A tryptophan, set among charged and polar side chains on a largely helical surface, marked the site studied here on nitrite reductase from Lysinibacillus xylanilyticus. The binder was a nanobody of 118 residues. All structures were computed, and each change in binding was a structure prediction model's assessment of the interface rather than a measurement.

Target sequence, possibly a single domain of the enzyme: MDGRTALDTKKIDNNIKKLRMYPWFNELYDHKEHHRSFFANIKVRKYLESSLRVSRLLNNEREQKRFIRMLEEVAQVRNK

Starting nanobody: QVQLQESGGGLVQAGGSLRLSCAASGYTFSIYVMGWYRQAPGKEREFVAAISYLGSTKYADSVKGRFTISRDNAKNTVYLQMNSLKPEDTAVYYCAARSFSSPEFRYWGQGTQVTVSS

In silico complex, binder last:
């Protein structure tokens, strides 16, 4: 069974809404190379389902850097 | 900790062009928002242009269409291409940086003089 069918989409959407209050995340969310990943990439969506990871993302620059790197990696795979 | 060094300023006639460079040293240049500000004698420092860590740009209305900001993350450098220069562009130009997640520019260069003669 596809793991995306098991995702809590309401929780993910709420977490994204919270993160979009921050300009750096909103820019990333709206970026043409990354926007699709928030809806279509299982690794990104599983990350954003975790309230603990989202809390770290809001409060920790190291976690923010890791998240940006993850998005770049998934975008490179998609563009090949 | 980010250190910024501007270069490329000078004297130019109206209608001319200059390219400013700002070399940055620091561990994570690619996650900084870079900007240019300017200050003419007797005036407040004003925003000129900024480029986000993702490459999105903003310009002051007075320079739109004439100035272009760009960045080269491999060289840790931000540029300001200034075309169609006017005497009112005369100012000290400052490079500035802030972390992508910080709301305010915290790091500033020493400035480079641009003088546009009529």
């Amino acid at each position: 069974m596809d793991g995306r069918t098991a995702l809590d989409t309401k929780k993910i959407d709420n977490n994204i809404k919270k993160l979009r209050m921050y300009p750096w995340f909103n820019e990333l969310y709206d970026h043409k190379e990354h926007h699709r990943s928030f809806f279509a990439n299982i690794k990104v969506r599983k990350y954003l389902e975790s309230s603990l990871r989202v809390s770290r993302l809001l409060n920790n620059e190291r976690e923010q850097k890791r998240f940006i790197r993850m998005l770049e990696e998934v975008a490179q795979v998609r563009n090949k | 900790q980010v250190q910024l060094q501007e270069s490329g300023g000078g004297l130019v006639q109206a209608g001319g062009s200059l390219r400013l460079s700002c070399a940055a040293s620091g561990y994570t240049f690619s996650i900084y928002v870079m900007g240019w500000y300017r200050q003419a004698p007797g005036k407040e420092r004003e925003f000129v242009a900024a480029i986000s860590y993702l490459g999105s740009t903003k310009y002051a209305d007075s320079v739109k269409g004439r100035f272009t900001i760009s960045r080269d993350n491999a060289k840790n450098t931000v540029y300001l291409q200034m075309n169609s220069l006017k005497p009112e562009d005369t100012a000290v130009y400052y490079c500035a940086a802030r972390s992508f997640s910080s709301p305010e520019f915290r790091y500033w260069g020493q400035g480079t003089q641009v003088t546009v003669s009529s």

Numbering runs sequentially along each chain and follows no antibody scheme. At the start, the binder's CDR1 loop met target K65, CDR2 lay against target W24, E27, L28, H31 and I68, and CDR3 reached target W24, E61, Q64 and I68. Each trial was built on and compared with the baseline, the best design up to that point.

## Trial 1: S52K

The replacement S52K in CDR2 lowered predicted affinity and was discarded. Serine had formed a hydrogen bond with target E27, whereas the lysine variant could not be placed reliably. Although lysine complements glutamate in charge, it may have been too long for this close contact.

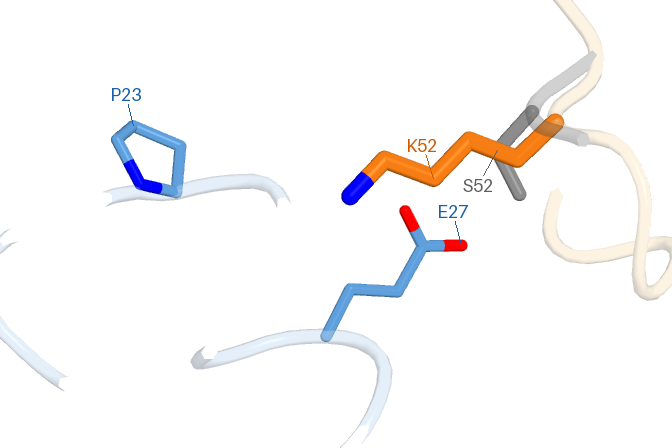
S52K overlaid on the earlier pose, with the old side chain gray, the new one orange, and target P23 and E27 blue. Dashes in these pictures mark polar contacts in a single prediction; only those that persist from model to model count as bonds in the text.

## Trial 2: L54T

Predicted affinity was also lower with L54T in CDR2. Leucine had rested against target E27, L28 and H31, a span that the shorter, more polar threonine probably could not cover. No dependable pose emerged, and leucine stayed.

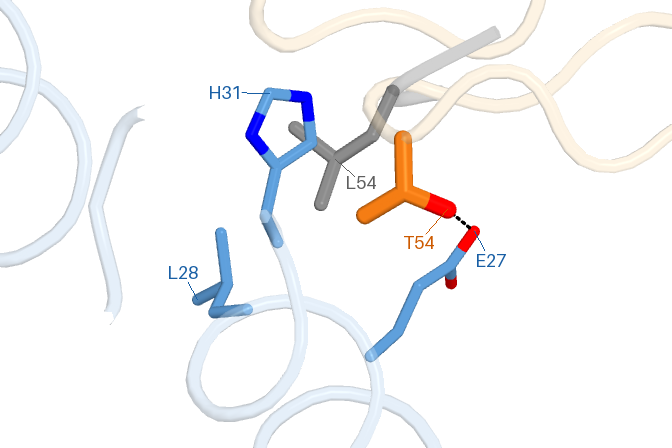
L54T beside target E27, L28 and H31.

## Trial 3: F100Y

In CDR3, F100Y gave lower predicted affinity than the starting design. Phenylalanine had nestled against target W24, Q64 and I68. The added hydroxyl may have been hard to accommodate there, though the variant's placement was too uncertain to tell.

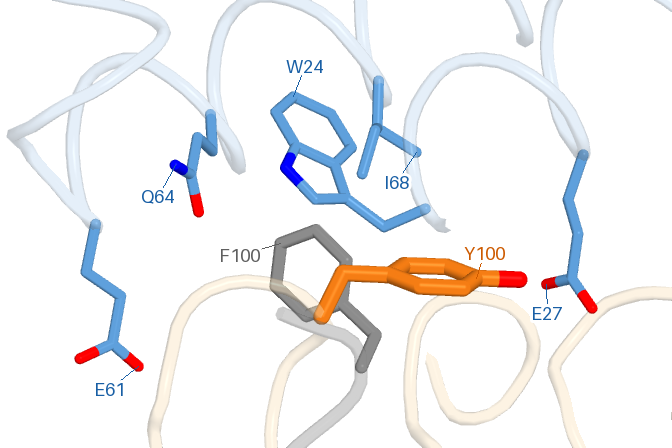
F100Y among target W24, E61, Q64 and I68.

## Trial 4: T28E

The CDR1 replacement T28E raised predicted affinity and became the baseline. Threonine had only grazed target K65, while the longer, negatively charged glutamate formed a salt bridge with it. That pairing plausibly explained the gain, along with new packing between binder F100 and target E61.

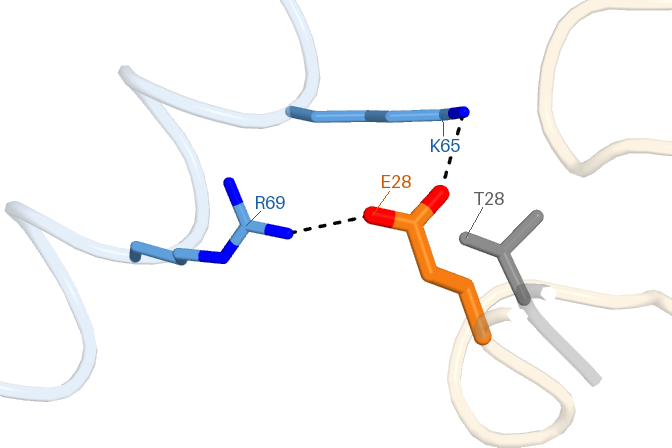
T28E with target K65 and R69.

## Trial 5: S101M

With S101M in CDR3, predicted affinity fell below that of the new baseline. Serine had made only glancing contact with target W24, E61 and Q64. The variant had no reliable pose, perhaps because the loop, as then arranged, left little room for methionine.

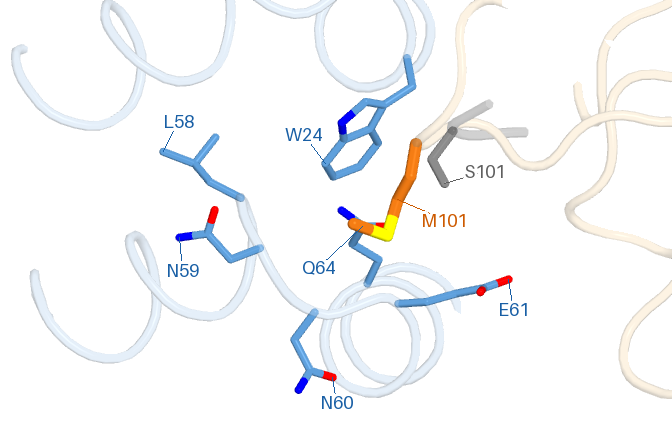
S101M near target W24, L58, N59, E61 and Q64.

## Trial 6: F100E

F100E made predicted affinity much lower. The binder's ring had lain against target W24, E61, Q64, K65 and I68, and the glutamate's contacts could not be established. Losing a broad nonpolar surface while bringing a negative charge near target E61 was a likely cause.

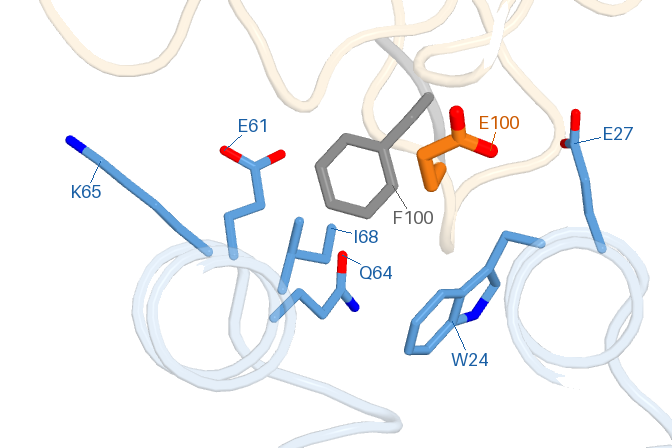
F100E among target W24, E61, Q64, K65 and I68.

## Trial 7: S101L

A large drop in predicted affinity followed S101L, leaving the T28E design as the baseline. Where serine had just brushed target W24, E61 and Q64, branched leucine may have crowded the interface. This agreed with trial 5, although no trustworthy pose was available to confirm it.

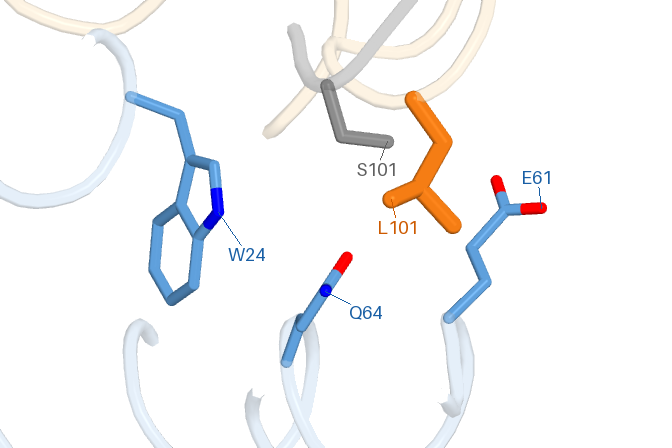
S101L beside target W24, E61 and Q64.

## Trial 8: Y27D, E28T, F100N and S101M

Together, Y27D and E28T in CDR1 and F100N and S101M in CDR3 gave higher predicted affinity, and all four were carried forward. The nanobody shifted on the target. Binder Y27 had lacked a stable contact, but D27 hydrogen-bonded through its backbone to target K65. Restoring T28 exchanged the salt bridge to target K65 for packing and a hydrogen bond with target E61.

In CDR3, N100 kept only target W24 from phenylalanine's broad footprint, while M101 settled against target N59 and E61, in place of serine's faint contacts. Binder I31 and Y32 gained packing with target E61, and Y32 formed a hydrogen bond to it as binder S99 lost its own. The smaller residue at position 100 may have made room for the previously unfavorable methionine, but no single replacement could be credited.

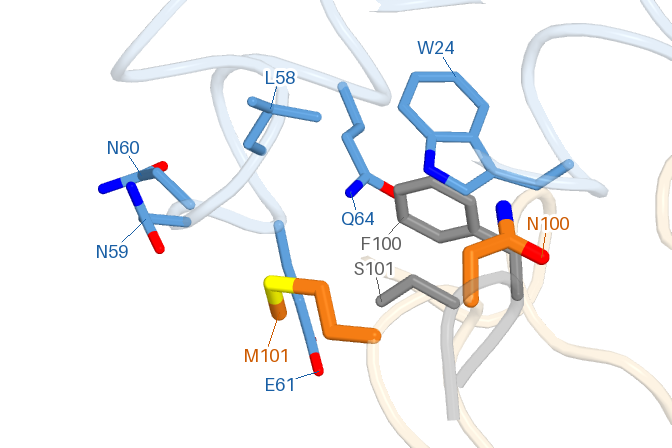
F100N and S101M near target W24, N59, E61 and Q64, with the old binder overlaid on the new pose.

## Trial 9: I31V

Predicted affinity rose with I31V in CDR1, which entered the baseline. Isoleucine had touched target E61, Q64 and K65, and valine retained the latter two. Meanwhile, binder T28 gained packing against target R62, and binder N100 a hydrogen bond to target Q64. Trimming one carbon may have let the neighboring residues seat more closely.

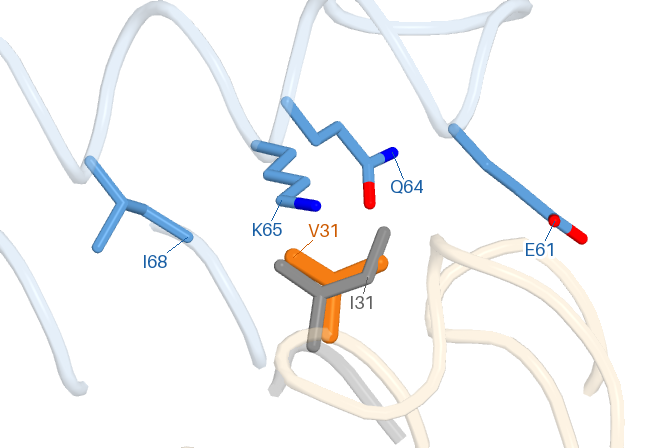
I31V with target E61, Q64, K65 and I68.

## Trial 10: Y53M

Y53M in CDR2 left predicted affinity far lower. Tyrosine had hydrogen-bonded to the backbone of target W24 while leaning on both W24 and I68. Methionine offers neither the hydroxyl nor the flat ring, which may explain why the variant found no convincing placement.

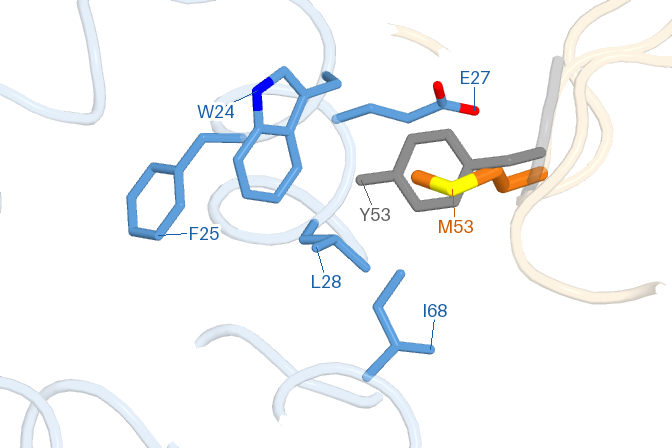
Y53M near target W24, F25, L28 and I68.

## Trial 11: Y53R

At the same position, Y53R also lowered predicted affinity sharply, and tyrosine was retained. The variant's contacts were uncertain. Arginine can donate hydrogen bonds, but its flexible, charged side chain was presumably a poor substitute for a ring lying against target W24 and I68.

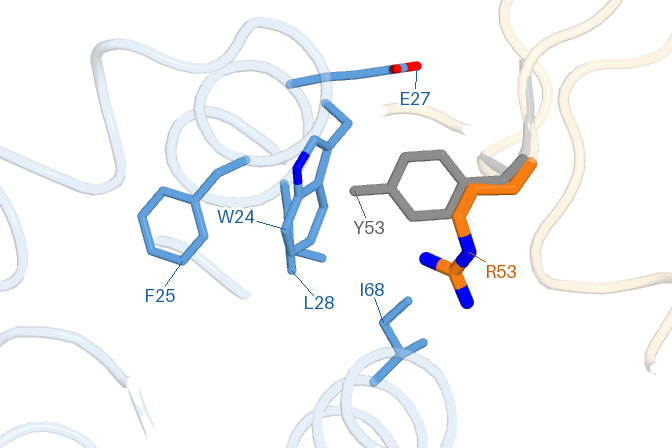
Y53R overlaid on the earlier pose, near target W24, F25, L28 and I68.

## Trial 12: M101S

The reversion M101S gave much lower predicted affinity and was dropped. Methionine by then lay along target L58, N59 and E61, a surface probably beyond the reach of serine, and the variant had no dependable pose. The preference seen in trial 5 had reversed, suggesting that methionine's value depended on the surrounding replacements and the shifted pose.

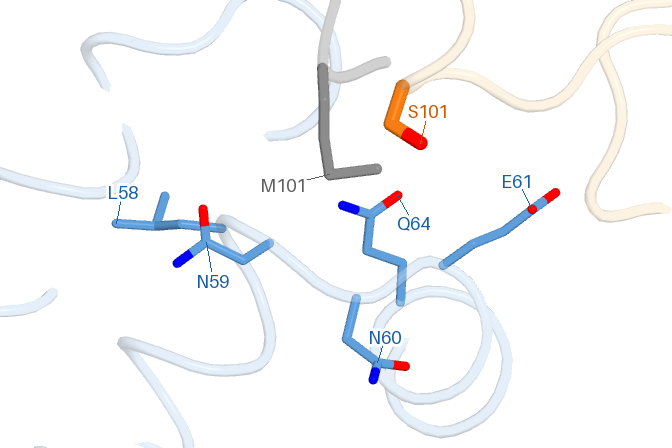
M101S beside target L58, N59, N60 and E61.

## Trial 13: S99I

Predicted affinity fell steeply with S99I in CDR3. Serine had scarcely met target E61, so the old contact did not explain the size of the loss, and no new ones could be assigned. A bulky, branched side chain may have disturbed the loop or crowded the interface.

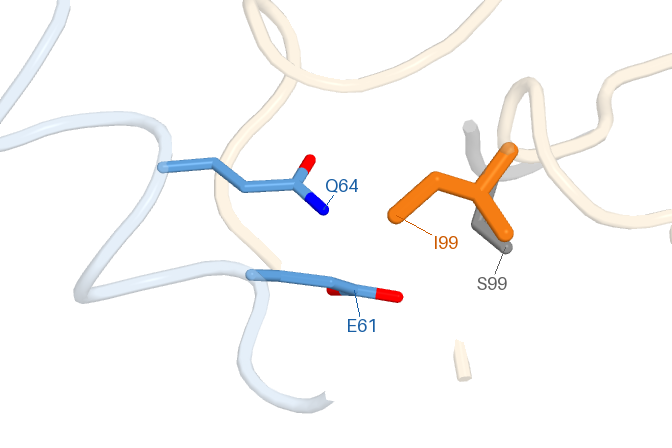
S99I overlaid on the earlier pose, with target E61 and Q64.

## Trial 14: D27Y, V31I, N100L and M101F

Combining D27Y, V31I, N100L and M101F put predicted affinity far below the baseline. Binder D27 had by then added a salt bridge with target R62 to its backbone bond with K65, and binder N100 had hydrogen-bonded to target Q64. Binder V31 had fitted against target Q64 and K65, and M101 against target L58, N59 and E61. Lost polar pairings and added bulk were both plausible causes, but the pose was unresolved and their effects could not be separated.

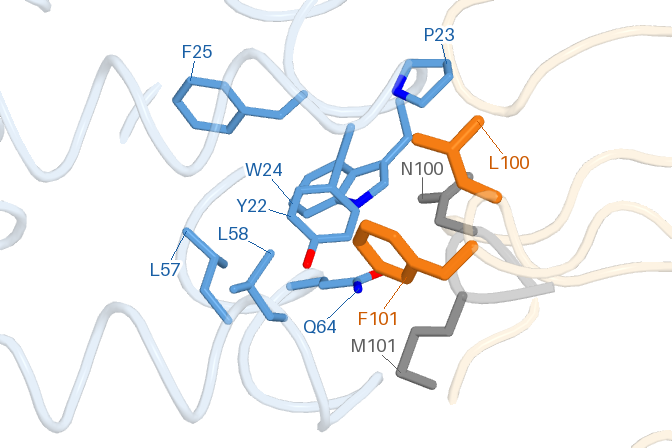
M101F and N100L overlaid on the earlier pose, near target W24, F25, L58 and Q64.

## Trial 15: D27P, Y32R, Y53W and S99T

The set D27P, Y32R, Y53W and S99T likewise gave much lower predicted affinity. It removed the binder's charge opposite target R62 and the tyrosines bonded to target E61 and the W24 backbone, and it enlarged the serine near target E61. No reliable complex was obtained, and any of the four replacements could have contributed.

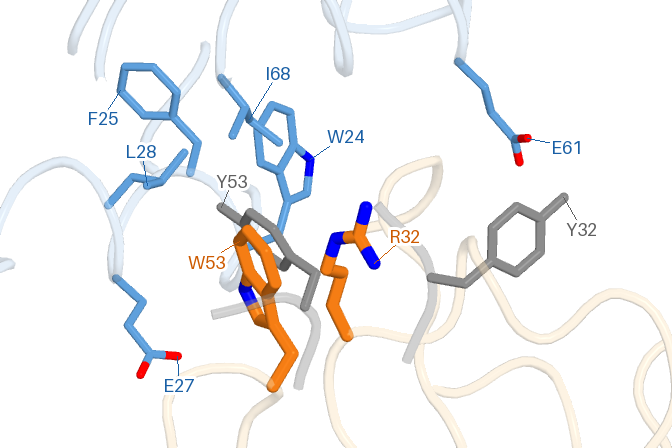
Y53W and Y32R with target W24, E27, E61 and I68.

## Trial 16: T28L

T28L in CDR1 yielded higher predicted affinity and was kept. Threonine had hydrogen-bonded to target E61 and lain against E61 and R62. Leucine gave up the bond but extended that packing to target K65, while binder S99 gained contact with target E61 and binder M101 with target N60. These charged target side chains have hydrocarbon stems, which leucine probably covered well. As in trial 4, a longer residue here engaged target K65, though by different chemistry.

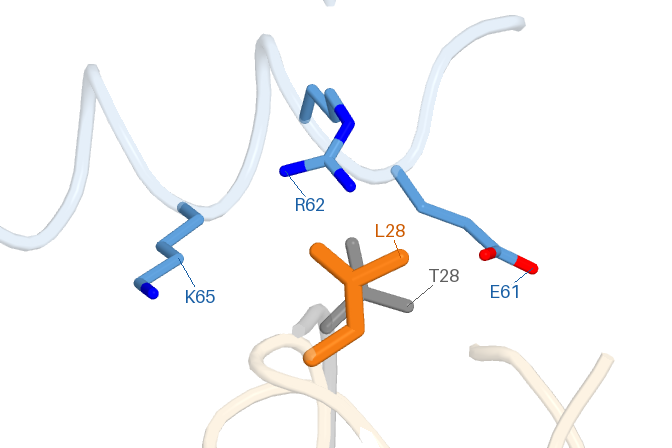
T28L beside target E61, R62 and K65.

## Trial 17: S30G, S52K, Y53F and L54Y

With S30G in CDR1 and S52K, Y53F and L54Y in CDR2, predicted affinity was far lower. Binder S30 had only skimmed target K65, but S52 and Y53 had hydrogen-bonded to target E27 and W24, respectively, and binder L54 had covered target E27, L28 and H31. The variant could not be positioned with confidence. Disruption of CDR2 was the likelier cause, since S52K had been unfavorable alone, but the cost of each replacement remained unknown.

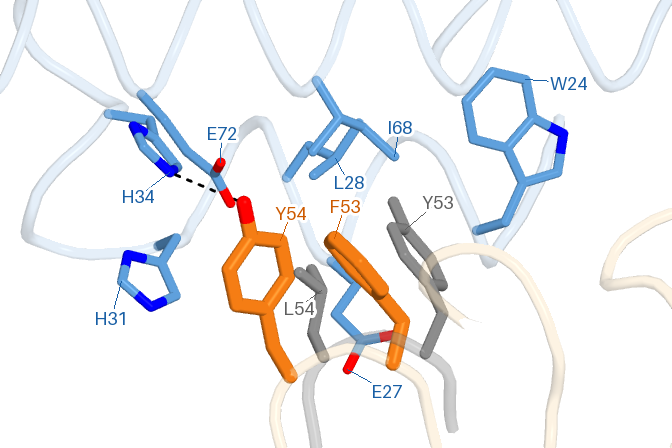
L54Y and Y53F near target W24, E27, L28, H31 and I68.

## Trial 18: S52G

S52G lowered predicted affinity, so the baseline stood. Serine's hydrogen bond to target E27 disappeared, and glycine made no lasting contact in its place. Binder N100 also lost its bond to target Q64. Taken with the lysine result, this suggested that position 52 suited a side chain both short and able to hydrogen-bond.

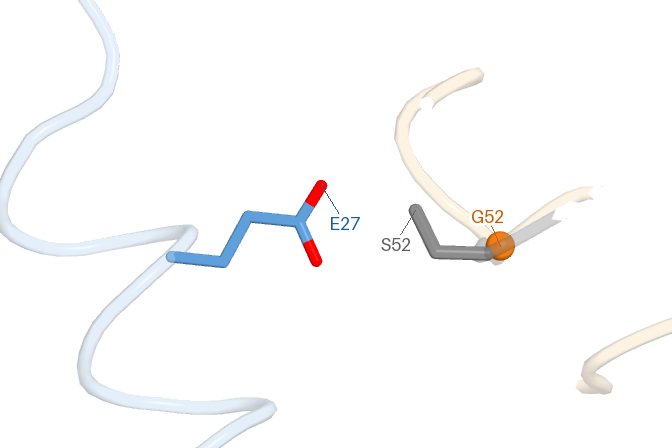
S52G beside target E27.

## The final design and the site's preferences

The design from trial 16 was the best overall, with a confidently modelled interface and much higher predicted affinity than the start. It carried Y27D, T28L, I31V, F100N and S101M.

Final nanobody: QVQLQESGGGLVQAGGSLRLSCAASGDLFSVYVMGWYRQAPGKEREFVAAISYLGSTKYADSVKGRFTISRDNAKNTVYLQMNSLKPEDTAVYYCAARSNMSPEFRYWGQGTQVTVSS

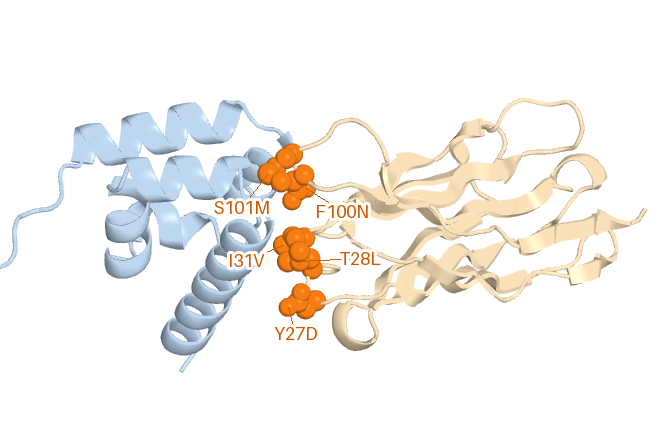
The final complex, with the target pale blue, the binder pale orange and the side chains that differ from the start as orange spheres.

The predictions favored keeping CDR2 as it began. This meant short hydroxyl side chains at binder S52 and S56 to bond with target E27, although S56 was never varied, and leucine at position 54 to cover target E27, L28 and H31. Tyrosine was preferred at position 53, where it combined packing against target W24 and I68 with a hydrogen bond to the W24 backbone.

In CDR1, they favored an acidic residue at position 27 facing target R62, leucine at 28 across target E61, R62 and K65, a compact valine at 31, and tyrosine at 32 bonded to target E61. Positions 27 and 32 were varied only in combinations, so their roles were less certain. In CDR3, the preferred arrangement was a small serine at 99, asparagine at 100 against target W24 and Q64, and methionine at 101 along target L58 to E61.

The predictions argued against replacing binder Y53, lengthening or removing the side chain at 52, shortening it at 54, adding bulk at 99 or placing a negative charge at 100. A long hydrophobic residue at 101 was disfavored beside the original F100, and methionine was favored there only in company with the other loop replacements.